Scientist: The target is riboflavin kinase from Candida glabrata: MTVRDVDVPIPEQPGAPYPIVTKCCDIVCGFGRGSSELGIPTANVPVDQLPEVVNKLELGVYFGYAKVTPVAHDLEQVEREDGRVVSYNYGSHLEEDNGDLEVLPVVLSVGKNPFYHNDFKTVEIHILHDFKSTFYGAKIKFNILGYVRPELDYTSKEALIEDIKTDIEISKQVLDTEPYRAHMAELLK

The starting nanobody, numbered sequentially along its chain, is: EVQLVESGGGVVQPGGSLRLSCAASGFTRRFFESSWVRQAPGKGPEWVSSIKGSEDTPLYADSVKGRFTISRDNSKNTLYLQMNSLRPEDTALYYCAKEVLTYFGFGTYSSQGTLVTVSS

Backbone model:
């Protein structure tokens, strides 16, 4: 059993360095065994497309809002470095009437890529929304509005999933307050 | 910076024994799973044995049960494979692989490997 032993207060409104607002970034497939084995779909964003302040963030769990935008492009199959083939549909299956294109709450991780032996960070985003299909190749614009907790070591998938659910609940509650909700407008510019 | 360095390979006669070691350095996170994998010349990788971090329960491929014993020493951050009653078909490059849980997935590290040759 892993004990969640963190007590990071979340301010009533975003304070420095937040908000961190991104440009439209590519949604790419991740490396290795991914979040689908945990039952938690994610969008991976290349860190070199993000503001430099992201490189200075502590590793851990963050929250904010995101908006996904389809890109007009032919469907393609892309081979990952591990030899697996992934379908890129560029968001062609996103459904406006399912709310797929709205500004939506997210939980995201700033982590370290375990495949590379350098200091490159990774950003993985879980959008708190039930999409009906994948959307690799689409664009994502998002903000980072606050910090939930540092990275913790887990030796059990079940313990990790339980803490992710707790992180989601915390993030939902904070984002549904007026000072945080007001930042949705940054993603409509 | 994470490094996995294995040792203990070599040439041994059938029926002999070897003990492989895999030492991890530069690593501050606990492993979800630690494994030994082997690859015979001209063949694909074959899983040999694992220990999961949460359960500390060893698992073995059928081909090695009763002959091989996996263990670890967390104070030295070292994984071991005791190989007894070795057979020619155990000849392979042996390497260790270690997995960590990331927030949304898994990270994997592998060593370069140490050659085990079983021949008379």
């Amino acid at each position: 059993m892993t004990v969640r032993d963190v007590d990071v207060p979340i301010p009533e409104q975003p304070g420095a360095p937040y908000p961190i607002v991104t440009k439209c970034c590519d949604i790419v497939c991740g490396f290795g065994r991914g979040s689908s084995e945990l039952g938690i779909p994610t969008a991976n964003v290349p860190v070199d497309q993000l503001p430099e302040v992201v490189n200075k963030l502590e590793l851990g769990v963050y929250f904010g809002y995101a908006k996904v935008t389809p890109v007009a492009h032919d469907l393609e199959q892309v081979e990952r470095e591990d030899g697996r083939v992934v379908s890129y549909n560029y968001g062609s299956h996103l459904e406006e009437d399912n709310g797929d294109l709205e500004v939506l709450p997210v939980v995201l991780s700033v982590g370290k890529n375990p495949f590379y032996h350098n200091d490159f960070k990774t950003v993985e985003i879980h959008i708190l929304h039930d999409f009906k299909s994948t959307f690799y190749g689409a664009k994502i614009k998002f903000n980072i509005l606050g910090y939930v907790r540092p990275e913790l070591d887990y030796t059990s998938k079940e313990a990790l999933i339980e803490d992710i659910k707790t992180d989601i609940e915390i993030s939902k509650q904070v984002l549904d307050t007026e000072p945080y909700r007001a930042h949705m407008a940054e993603l409509l510019k | 910076e994470v490094q996995l360095v294995e040792s203990g390979g070599g040439v041994v006669q059938p029926g002999g024994s070897l003990r492989l070691s895999c030492a991890a350095s530069g690593f501050t996170r606990r492993f979800f799973e630690s494994s030994w994998v082997r690859q015979a010349p001209g063949k694909g990788p074959e899983w040999v044995s694992s220990i999961k971090g949460s359960e500390d329960t060893p698992l073995y491929a059928d081909s090695v049960k009763g002959r091989f014993t996996i263990s670890r020493d967390n104070s030295k951050n070292t994984l071991y494979l005791q190989m007894n009653s070795l057979r020619p078909e155990d000849t392979a490059l042996y390497y260790c692989a270690k997995e960590v849980l990331t927030y949304f997935g898994f990270g994997t590290y592998s060593s370069q490997g140490t050659l085990v040759t079983v021949s008379s």

Colleague: The structures and binding effects are all computed rather than measured, so they may be mistaken.

Scientist: Does F32→T + F104→L + F106→E show enhanced affinity over the starting design?

Colleague: No, predicted affinity is diminished. Originally, binder F32 rests against target T155 and K157, F104 against I40, T42 and H126, and F106 against R33 and L38. The variant has no reliable pose; removing three aromatic rings probably costs packing.

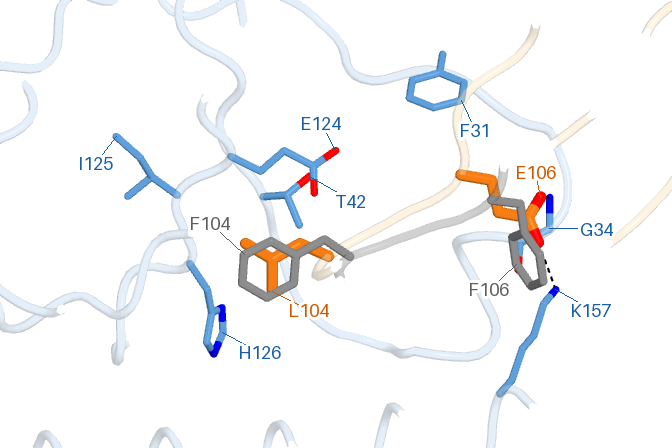
F104→L and F106→E near target T42, H126 and K157, with old side chains gray, new ones orange and target residues blue. These views use one predicted model apiece and draw its polar contacts as dashes; the text follows the consensus of the predictions, so the two can differ.

Scientist: Is E99→Q + L101→V + Y109→N a weaker or stronger partner?

Colleague: Weaker, by prediction, with no dependable placement. Glutamine cannot keep binder E99's salt bridge to target R33. The smaller replacements may also loosen L101 from target Y154 and L160, and Y109 from target P114.

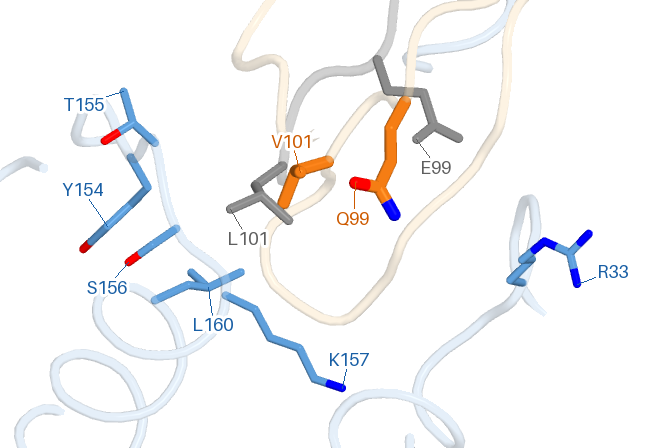
L101→V and E99→Q near target R33, Y154 and L160.

Scientist: Would R29→G + F32→L + Y103→R + F104→R outcompete the incumbent?

Colleague: No, it is expected to lose badly, and its pose is unresolved. Glycine gives up binder R29's salt bridges to target E151 and D153. Binder Y103 lies against target V61, V107 and I164, a greasy patch that probably suits arginine poorly.

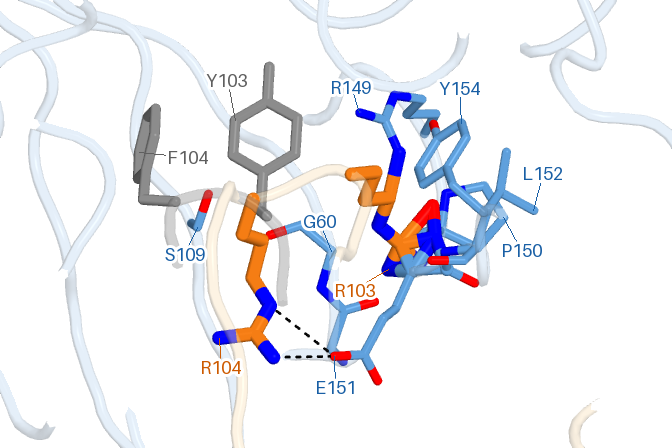
Y103→R and F104→R near target S109, R149 and E151.

Scientist: Does S54→D + Y103→R enhance affinity?

Colleague: No, computed affinity drops. In the incumbent, S54 hydrogen-bonds to the target's T155 backbone, and Y103 to target D167. Charged replacements may upset both sites, though the new geometry is uncertain.

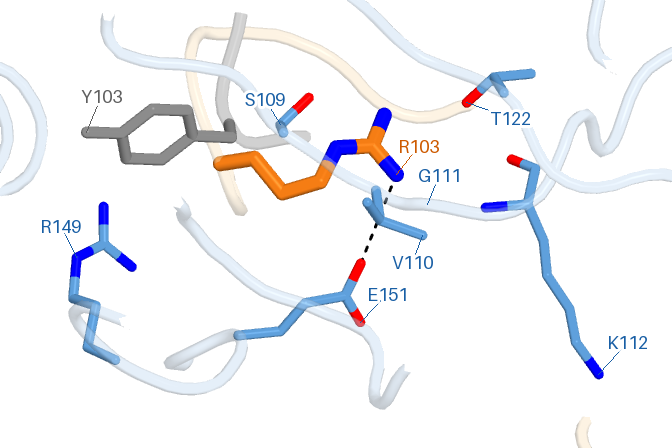
Y103→R near target S109, R149 and E151.

Scientist: Is F31→N + Y103→S + Y109→W weaker or stronger?

Colleague: Weaker, the prediction suggests, without a settled pose. Binder F31 only grazes target T155, while Y109 touches target P114. Serine probably leaves much of Y103's space empty, but the three effects cannot be separated.

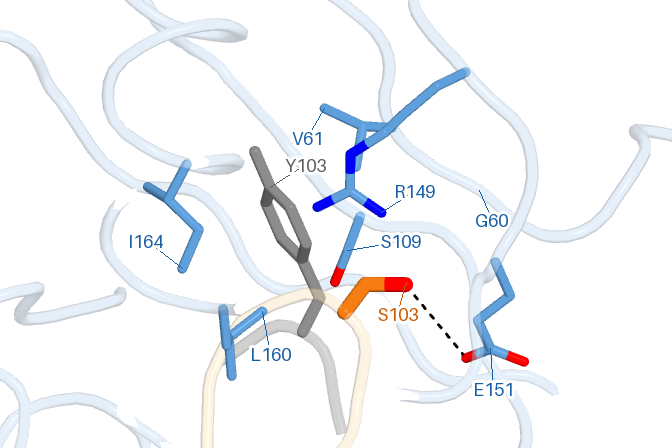
Y103→S near target V61, S109 and I164.

Scientist: Would G53→L + T102→W + Y103→W beat the incumbent?

Colleague: No, it is predicted to lose. All three residues grow, including binder G53 beside target T155 and T102 against target P114. Crowding is plausible, but there is no trustworthy structure to locate it.

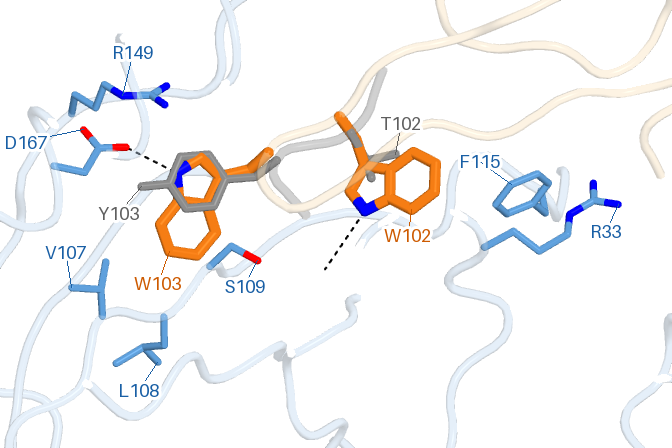
Y103→W and T102→W near target V107, F115 and D167.

Scientist: Does Y103→W + F104→Q show enhanced affinity?

Colleague: Yes, greatly enhanced in the prediction, making it the incumbent. Binder W103 keeps tyrosine's contacts with target V61 and I164 and its hydrogen bond to D167, while reaching T42 and H126, previously covered by binder F104. Q104 loses the backbone bond with target S35 but hydrogen-bonds to the backbones of S109, N113 and T122 and the side chains of S109 and T122. The mutations may cooperate, the larger ring supplying packing while the amide satisfies polar groups. Tryptophan at 103 is evidently tolerated in this company.

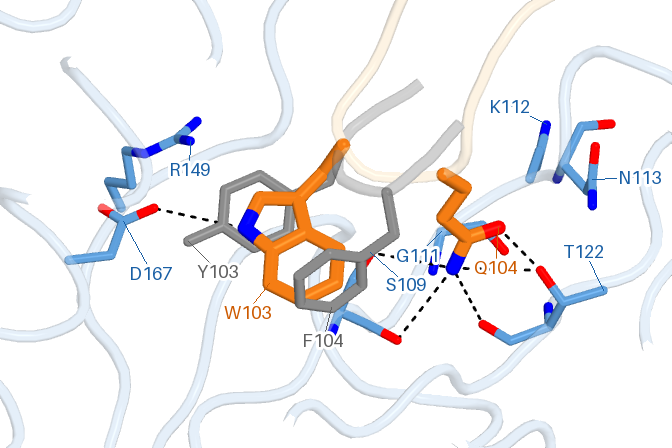
F104→Q and Y103→W near target S109, N113, T122 and D167.

Scientist: Is R30→K + V100→R + F106→I a weaker or stronger partner than this incumbent?

Colleague: Neither, as modelled, so the incumbent stays. Binder R100 trades valine's contact with target P114 for a salt bridge to D153. However, K30 loses arginine's hydrogen bonds to target D153, I106 loses target K157, and binder E99's salt bridge disappears. These may cancel out.

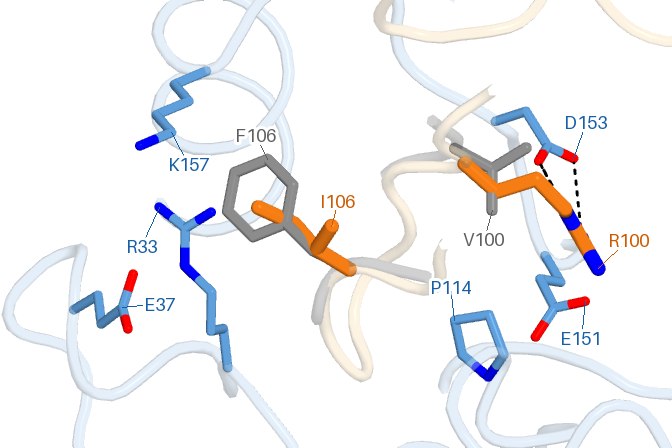
F106→I and V100→R near target R33, D153 and K157.

Scientist: Would R30→K + K52→S + P58→T + V100→R outcompete the incumbent?

Colleague: No, it is expected to lose heavily and cannot be placed reliably. Two mutations are shared with the previous variant, and binder K52 and P58 have no stable target contacts, so the contacts don't explain this.

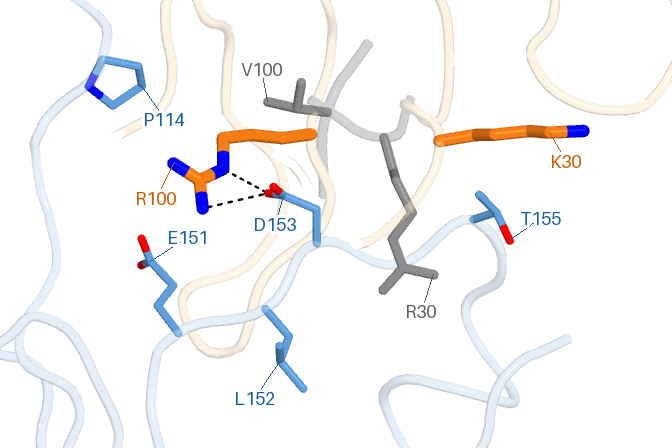
R30→K and V100→R near target E151, D153 and T155.

Scientist: Does F31→Q + Q104→T + G105→Q + Y109→S improve affinity?

Colleague: No, predicted affinity is diminished. Binder T104 hydrogen-bonds only to target E124, probably being too short for glutamine's network, and S109 loses tyrosine's contact with target H117. Binder Q105 gains a backbone bond with target R33, apparently too little to compensate.

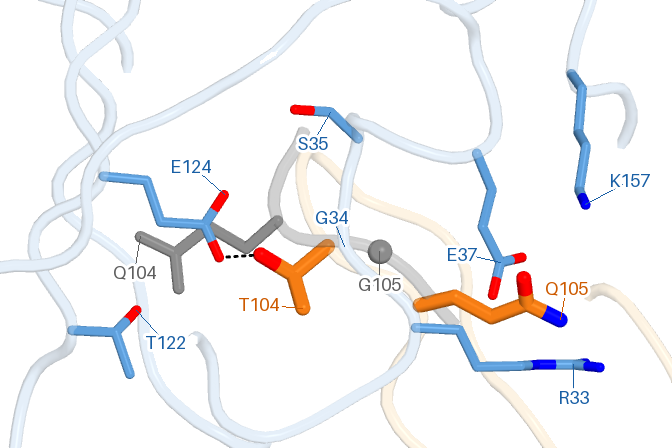
Q104→T and G105→Q near target R33, T122 and E124.

Scientist: Is R30→N + F106→H weaker or stronger?

Colleague: Weaker, by prediction. Binder N30 keeps its own backbone's bond to target D153 but loses the one arginine's side chain makes. H106 still holds target R33 but no longer touches K157. Either loss could contribute, though similar ones appear in the evenly matched variant.

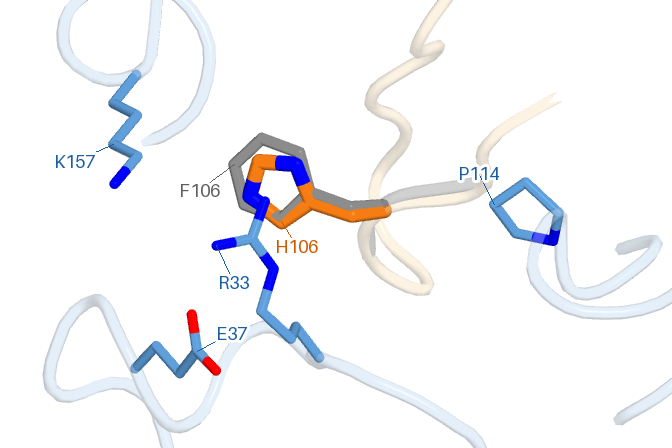
F106→H near target R33, E37 and K157.

Scientist: Would F31→H + F32→Y + G53→V + G105→E win against the incumbent?

Colleague: No, it is predicted to fall far behind, with no credible pose. Binder F32 fits against target T155, S156 and K157, while G53 skims target T155 and G105 the target's R33 loop. An added hydroxyl, or side chains replacing flexible glycines, might disturb that fit.

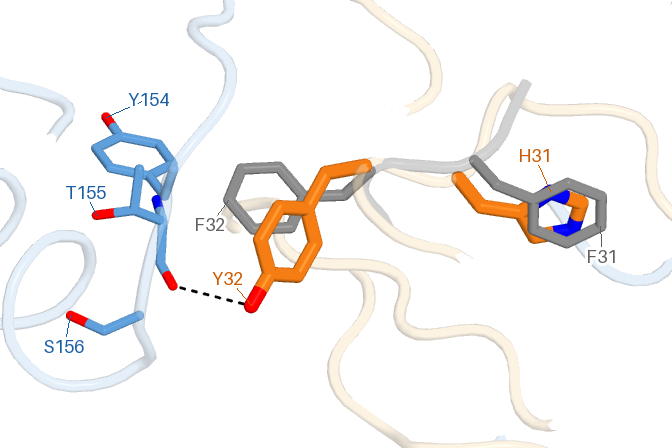
F32→Y and F31→H near target Y154, T155 and S156, with the old binder laid onto the new pose.

Scientist: Does R30→K + S34→E + V100→R + G107→T enhance affinity?

Colleague: Yes, slightly, as computed, and it becomes the incumbent. Binder R100 leaves target P114 to form salt bridges with both E151 and D153, while binder T107 settles against the proline that glycine only brushed. K30 shifts from target D153 to T155, and E34 makes no lasting contact. Pairing with the acidic patch while still covering P114 may outweigh the lost hydrogen bonds, including binder Q104's to target N113.

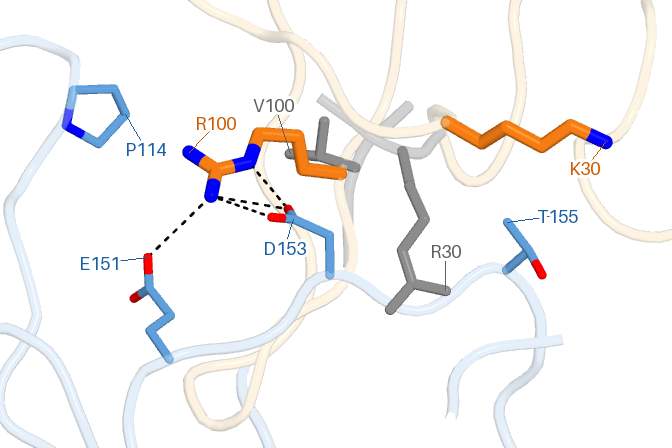
R30→K and V100→R near target P114, E151, D153 and T155.

Scientist: Is E55→D + P58→T + F106→I a weaker or stronger partner?

Colleague: Slightly stronger in the prediction, so all three are kept. Binder positions 55 and 58 have no steady contacts before or after. I106 retains the backbone bond with target R33 but loses the ring's packing against R33 and K157. The contacts don't account for the gain.

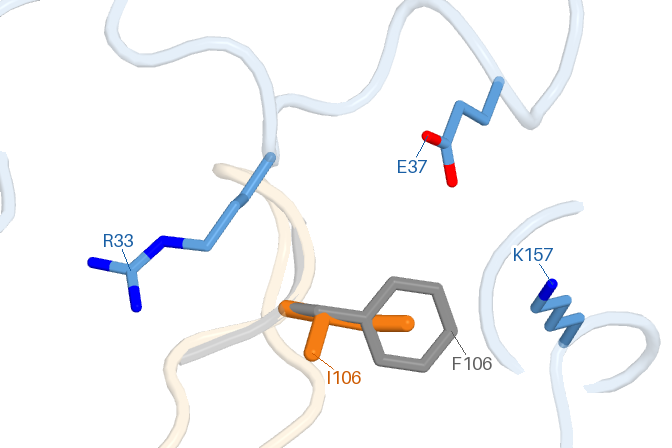
F106→I near target R33, E37 and K157.

Scientist: Would K30→L + F32→W + R100→K + G105→T outcompete that incumbent?

Colleague: No, it is expected to lose by a wide margin, and its placement is unclear. Tryptophan may crowd binder F32's site along target T155 to K157, and lysine may not span target E151 and D153 as arginine's broader tip does. No mutation is isolated here.

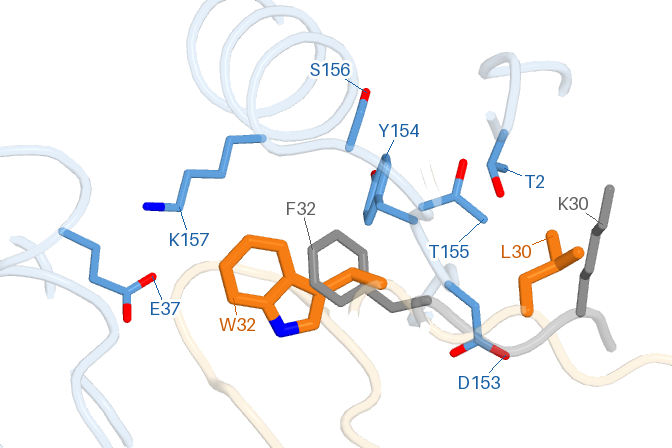
F32→W and K30→L near target T155, S156 and K157.

Scientist: Which design is best overall?

Colleague: The one carrying R30→K + S34→E + E55→D + P58→T + V100→R + Y103→W + F104→Q + F106→I + G107→T. It has a confidently modelled interface and is predicted to bind far better than the start: EVQLVESGGGVVQPGGSLRLSCAASGFTRKFFEESWVRQAPGKGPEWVSSIKGSDDTTLYADSVKGRFTISRDNSKNTLYLQMNSLRPEDTALYYCAKERLTWQGITTYSSQGTLVTVSS

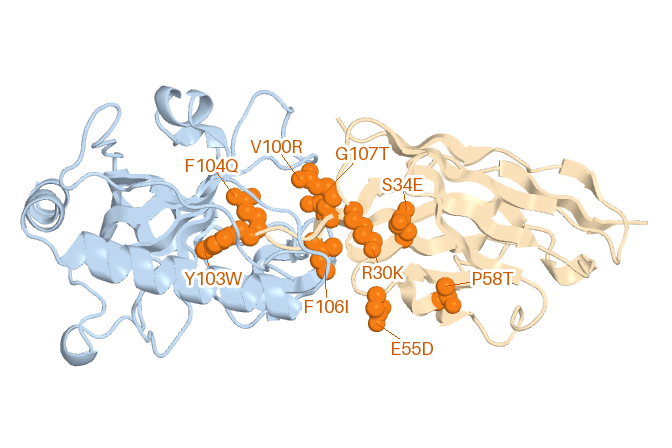
The final complex, with the target pale blue, the binder pale orange and side chains differing from the start as orange spheres.

Scientist: What does this target want from a binder?

Colleague: The predictions chiefly favor tryptophan at binder 103 paired with glutamine at 104. The ring covers target V61, V107 and I164 and hydrogen-bonds to D167, while the amide bonds to target S109 and T122. Around these, they favor binder F32 and L101 along target Y154 to L160, arginines at 29 and 100 facing the acidic patch around target D153, and T107 and Y109 against target P114. At binder 106, either phenylalanine or isoleucine supports the backbone bond with target R33.

They disfavor variants that put arginine or serine at 103, shorten Q104, or replace F32, G53 or G105. Since mutations always come in groups, these are preferences among combinations, and each position's share remains an inference.